The target was a DUF2750 domain-containing protein from Alteromonadaceae, possibly a single domain of it.

Target sequence: MFPETISDKLADIVVKQSTSLSAEERLALLLQYVTKAQAVWLAKGANGFVMIENGDDIILPVWPHADLVMTWDVAAQSDVTPEQVALSEFLNTWLPGLQANQTGICVFPLSQEDAGIFMTAEELKQSLEEEAK

Starting nanobody, numbered sequentially along the chain: EVQLQASGGGLVQAGGSLRLSCAASRSNFIAFNMGWYRQAPGKQRELVASINVTGRANYPDSVKGRFAISRDNAENTVYLQMNSLKPEDTAVYYCNTMSFRGRQFWGQGTQVTVSS

All structures and binding effects described here were computed, and none was measured.

## Mutant 1: Met98Lys

Met98Lys, in CDR3, was predicted to boost binding greatly. Neither side chain made steady contact with the target, so the effect was probably indirect. The binder's CDR1 gained contacts: Asn28 with target Gln112, Phe29 with Phe118, and Ile30 with Ile117. Meanwhile, binder Arg56 lost its salt bridge to Glu130. This mutant became the template, the design on which further mutations were made.

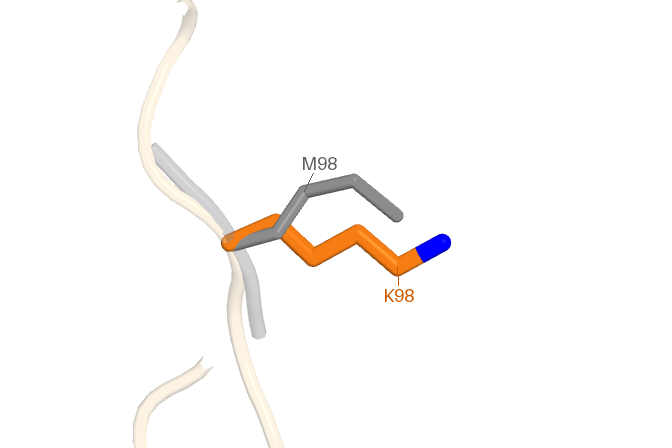
Met98Lys, with the old side chain in gray and the new in orange; target residues, blue in these close-ups, are too distant to appear here. The close-ups each come from a single predicted structure, whose polar contacts are dashed; a bond that most other predictions lack is treated as absent in the text.

## Mutant 2: Phe100Arg

With Phe100Arg, predicted affinity was far lower. In the template, this CDR3 phenylalanine lay against target Asp57, Ile59, Gly104, Phe118, Met119 and Thr120, and its backbone hydrogen-bonded to Asp57. The mutant could not be placed reliably on the target. A charged side chain was probably a poor match for this largely nonpolar site.

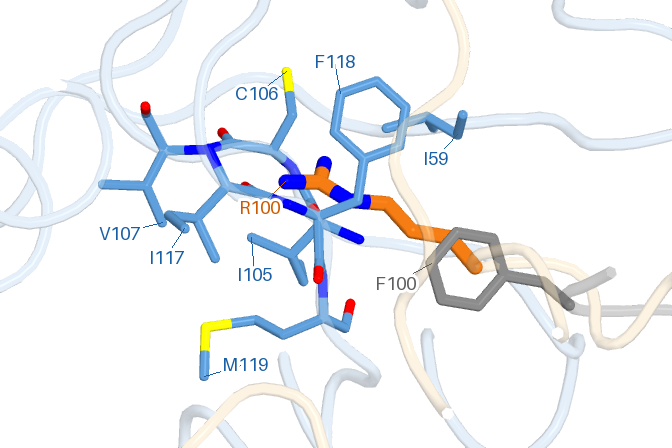
Phe100Arg, overlaid on the template's pose, with target residues including Ile59, Ile105, Phe118 and Met119.

## Mutant 3: Phe100Met

Phe100Met was also predicted to bind much worse, and gave no dependable model of the complex. Methionine is hydrophobic, but it is flexible and lacks a broad, flat face. The site formed by target Ile59, Gly104 and their neighbours seemed to need the ring's shape as well as its nonpolar character.

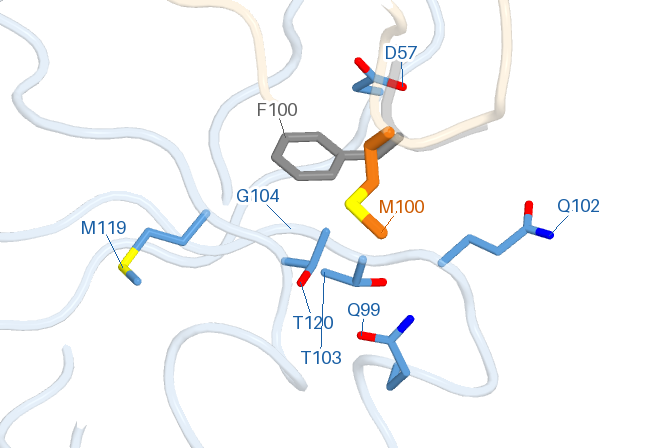
Phe100Met, with target residues including Asp57, Gly104, Met119 and Thr120.

## Mutant 4: Phe29Ile

The modelled interface deteriorated sharply with Phe29Ile. The template's Phe29, in CDR1, rested against target Asn54 and Phe118, whereas the mutant's position on the target was uncertain. A shorter, branched side chain may have been unable to reproduce the contact between the two aromatic residues.

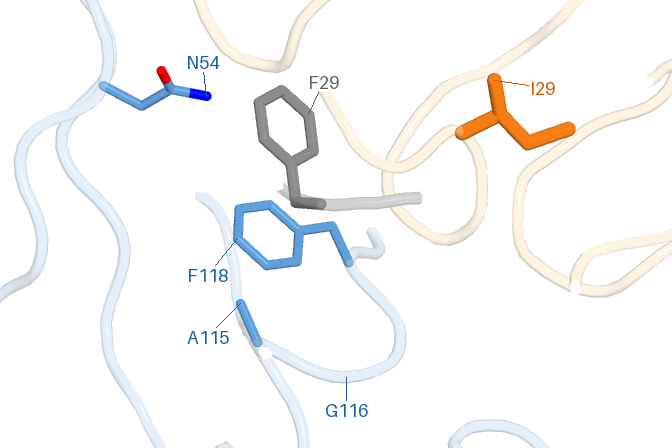
Phe29Ile, overlaid on the template's pose, with target Asn54, Ala115, Gly116 and Phe118.

## Mutant 5: Arg101Glu

Arg101Glu was predicted to weaken binding severely. The binder's Arg101, in CDR3, had contacted target Asp56 and Asp57, with one hydrogen bond from its backbone to Asp57 and another to the backbone of target Asn101. No convincing complex emerged with glutamate, whose negative charge was probably repelled by the two aspartates.

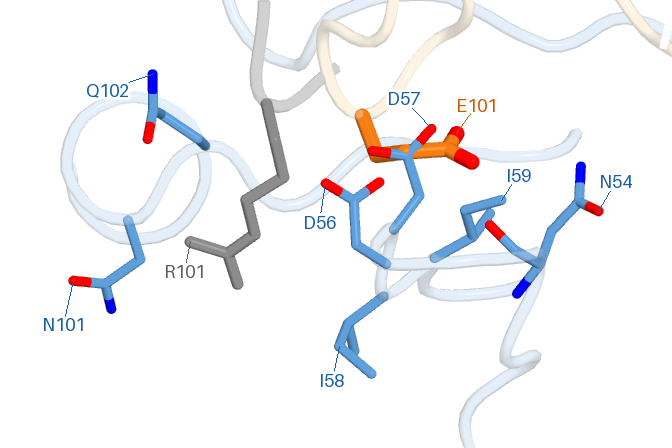
Arg101Glu, overlaid on the template's pose, with target residues including Asp56, Asp57 and Asn101.

## Mutant 6: Arg101Ser

Predicted affinity was lower with Arg101Ser. Serine kept the backbone hydrogen bond to target Asp57 but lost the packing against both aspartates and the bond to target Asn101. Binder Asn28 also parted from Gln112. A small neutral residue thus appeared less disruptive than an acidic one, while lacking arginine's reach and complementary charge.

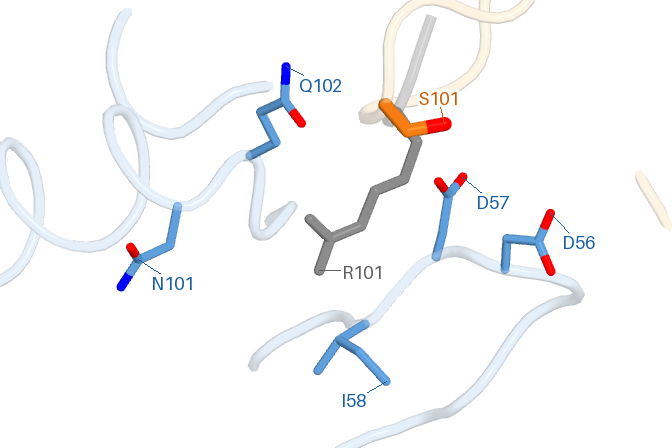
Arg101Ser, with target residues including Asp56, Asp57 and Asn101.

## Mutant 7: Ile30Leu

Ile30Leu left predicted binding essentially unchanged. In CDR1, Ile30 had leaned on target Ile117, while leucine only grazed Asp57, and the contact between binder Asn28 and Gln112 disappeared. The contacts did not explain why these losses cost so little. With no clear gain, the template kept isoleucine.

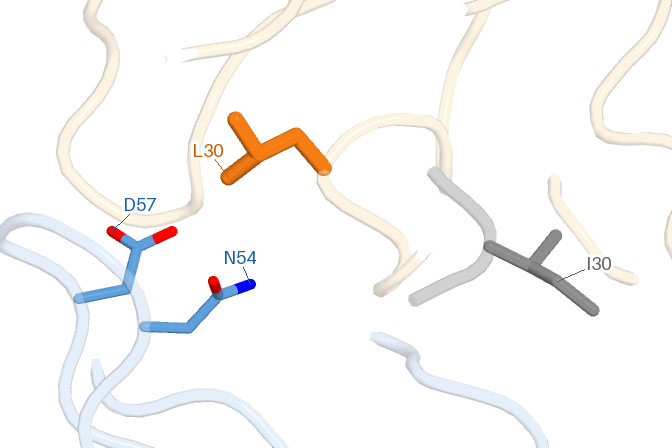
Ile30Leu, with the template overlaid on the mutant's pose, beside target Asn54 and Asp57.

## Mutant 8: Phe32Leu

Phe32Leu was predicted to diminish binding greatly. The CDR1 phenylalanine had touched target Thr120, and with leucine no binding arrangement could be trusted. That single contact hardly explained so large an effect. Position 32 may also have influenced the shape of the loop.

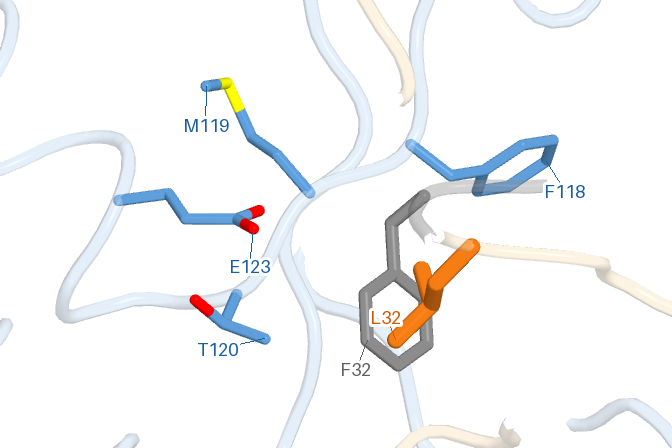
Phe32Leu, with target Phe118, Met119, Thr120 and Glu123.

## Mutant 9: Phe100Asn

For Phe100Asn, predicted affinity fell steeply, and the model did not settle on a reliable complex. Asparagine is small and polar, so it probably left much of the surface around target Ile59, Phe118 and Met119 uncovered.

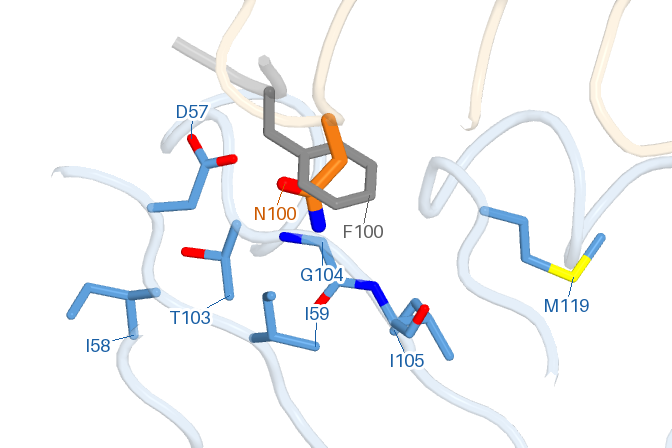
Phe100Asn, overlaid on the template's pose, with target residues including Asp57, Ile59, Gly104 and Met119.

## Mutant 10: Phe100Tyr

Phe100Tyr was predicted to bind far worse. Although tyrosine preserved the aromatic ring, the mutant's placement was too uncertain for its contacts to be compared with the template's. The added hydroxyl may have been difficult to accommodate in a site that closely fitted phenylalanine.

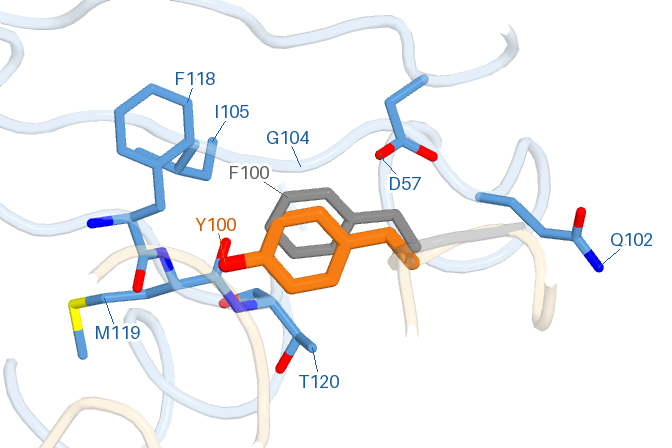
Phe100Tyr, with target residues including Asp57, Gly104, Phe118 and Met119.

## Mutant 11: Val53Phe

The modelled interface deteriorated with Val53Phe, in CDR2. Valine had nestled against target Ile117 and Met119; phenylalanine met Ile117 and Phe118 instead, and the binder shifted on the target. Binder Ile30 moved from Ile117 to Phe118, while Phe29 lost Phe118 and Asn28 lost Gln112. The larger side chain appeared to make its contacts at the expense of CDR1.

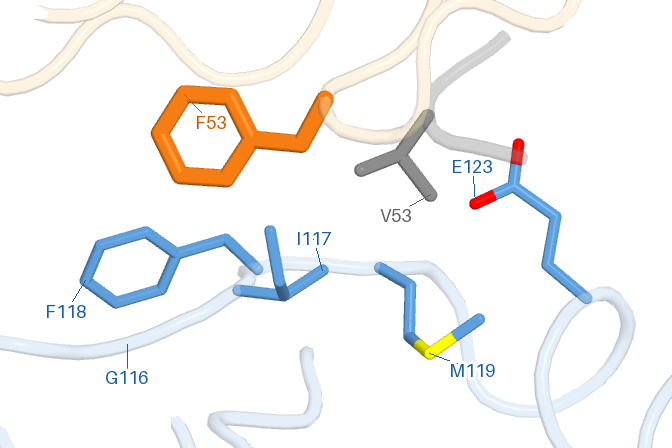
Val53Phe, with target residues including Ile117, Phe118 and Met119.

## Mutant 12: Val53Tyr

Val53Tyr was likewise predicted to weaken binding. Tyrosine also traded target Met119 for Phe118, and the same three CDR1 contacts were lost. Binder Ile30 now touched target Asn54 and Phe118, evidently without making up the difference. Two similar results with aromatic residues suggested that bulk was the problem.

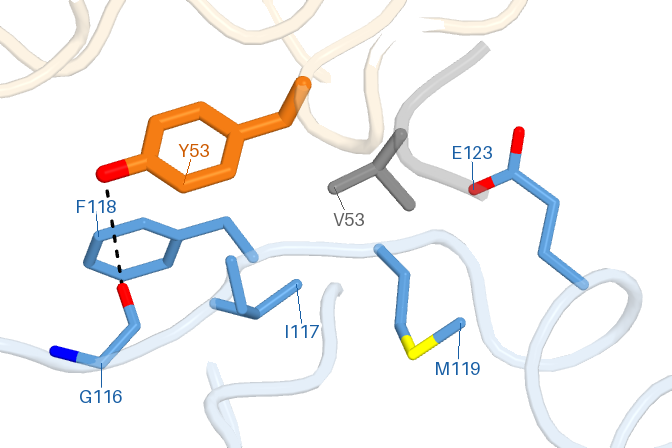
Val53Tyr, with target residues including Ile117, Phe118 and Met119.

## Mutant 13: Asn52Thr

Asn52Thr, in CDR2, was predicted to strengthen binding substantially. Asparagine had only brushed Glu123, on a target helix, whereas threonine sat against it and formed a hydrogen bond. Its hydroxyl, held close to the backbone, was probably well placed for the carboxylate.

Binder Ile30 also gained backbone-to-backbone hydrogen bonds with target Gly116 and Phe118, much like the pairing between strands in a sheet. Binder Phe32 reached Met119, although Asn28 lost Gln112. This mutant became the template, carrying Asn52Thr + Met98Lys.

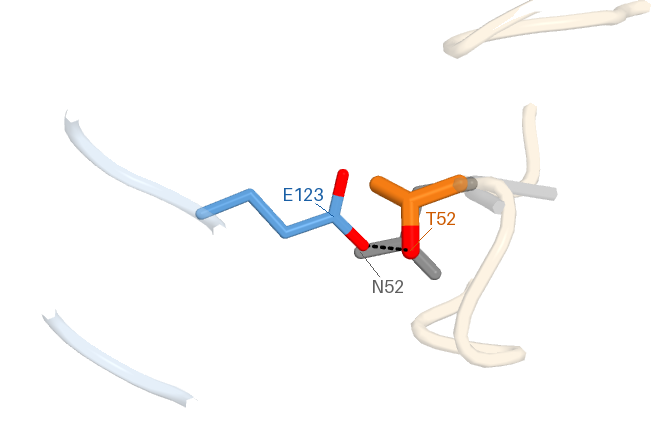
Asn52Thr, beside target Glu123.

## Mutant 14: Phe32Pro + Ser99Met

With Phe32Pro + Ser99Met, the modelled interface improved. In CDR1, Phe32 had contacted target Met119 and Thr120, while proline lay against Phe118 and Met119. In CDR3, Ser99 had scarcely reached Asp57, while methionine met Phe118. Binder Arg103 gained hydrogen bonds to the side chain and backbone of target Asn54, and binder Arg101 switched a hydrogen bond from the backbone of target Asp56 to that of Asn101.

Proline may have supported the loop in a way leucine could not, and methionine may have added useful nonpolar contact. Neither mutation was tested alone, so their contributions could not be separated. Both entered the template.

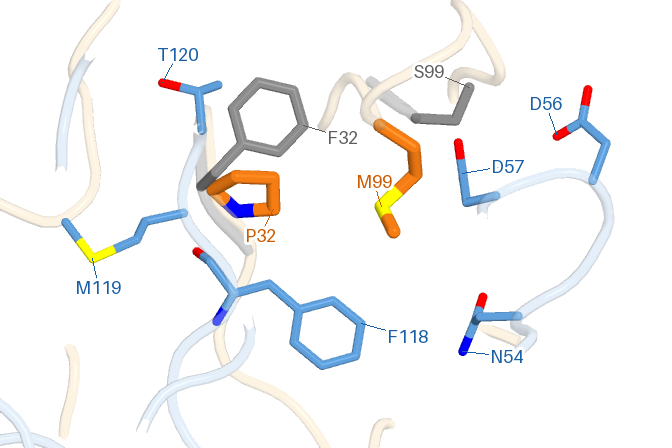
Phe32Pro + Ser99Met, with target residues including Asp57, Phe118, Met119 and Thr120.

## Mutant 15: Phe100Tyr

Phe100Tyr, made on the updated template, was predicted to diminish binding, though less severely than before. Tyrosine touched the same six target residues as phenylalanine. It lost the backbone hydrogen bond to Asp57, but formed one to Gln102 and another hydrogen bond to the backbone of Met119. These new bonds apparently did not offset the lost one and the cost of accommodating the hydroxyl. The template kept phenylalanine.

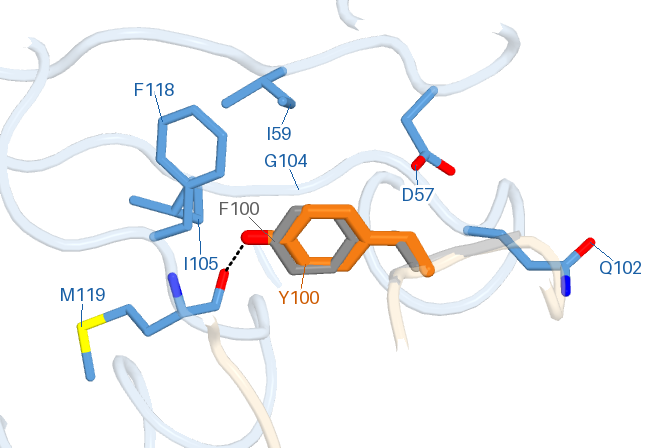
Phe100Tyr, with target residues including Asp57, Ile59, Gln102 and Met119.

## The final design

The best design was mutant 14, carrying Phe32Pro + Asn52Thr + Met98Lys + Ser99Met. It was predicted to bind far better than the starting nanobody, and its interface was modelled with confidence.

Final sequence: EVQLQASGGGLVQAGGSLRLSCAASRSNFIAPNMGWYRQAPGKQRELVASITVTGRANYPDSVKGRFAISRDNAENTVYLQMNSLKPEDTAVYYCNTKMFRGRQFWGQGTQVTVSS

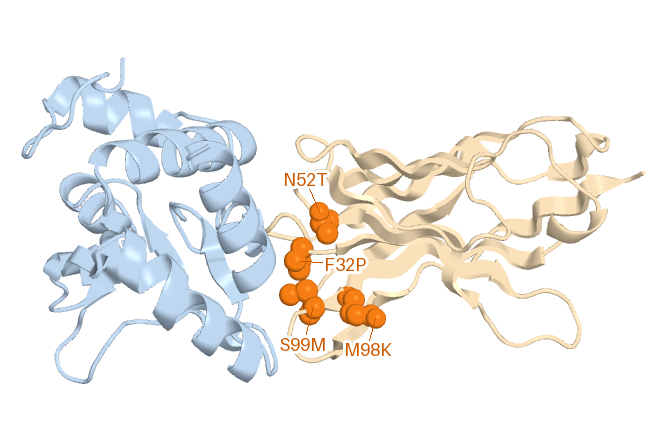
The final complex, with the target in pale blue, the binder in pale orange and the side chains that differ from the start as orange spheres.

## What this target wants from a binder

The predictions favored nonpolar coverage of the target strand spanning Ile117 to Met119 and its neighbours. Phenylalanine at binder position 100 was central, outperforming arginine, methionine, asparagine and tyrosine. Around it, they favored aromatic Phe29, compact Val53, and Pro32 with Met99 as a pair. Binder position 30 tolerated leucine in an earlier template, and in the final design Ile30 paired with the target through its backbone.

Polar contacts surrounded this core. The predictions favored threonine at binder position 52 for target Glu123, and arginine at 101 beside target Asp56 and Asp57. The final model also showed binder Thr54 hydrogen-bonded to Glu123 and Asn73 to Glu24, with salt bridges from binder Arg56 to Glu130 and Arg103 to Asp57, though these positions were never varied. Lysine was favored at binder position 98 despite making no steady contact.

The changes to avoid in the binder, according to the predictions, were replacing Phe100, placing an acidic or small residue at 101, putting a bulky aromatic at 53, and substituting isoleucine at 29 or leucine at 32.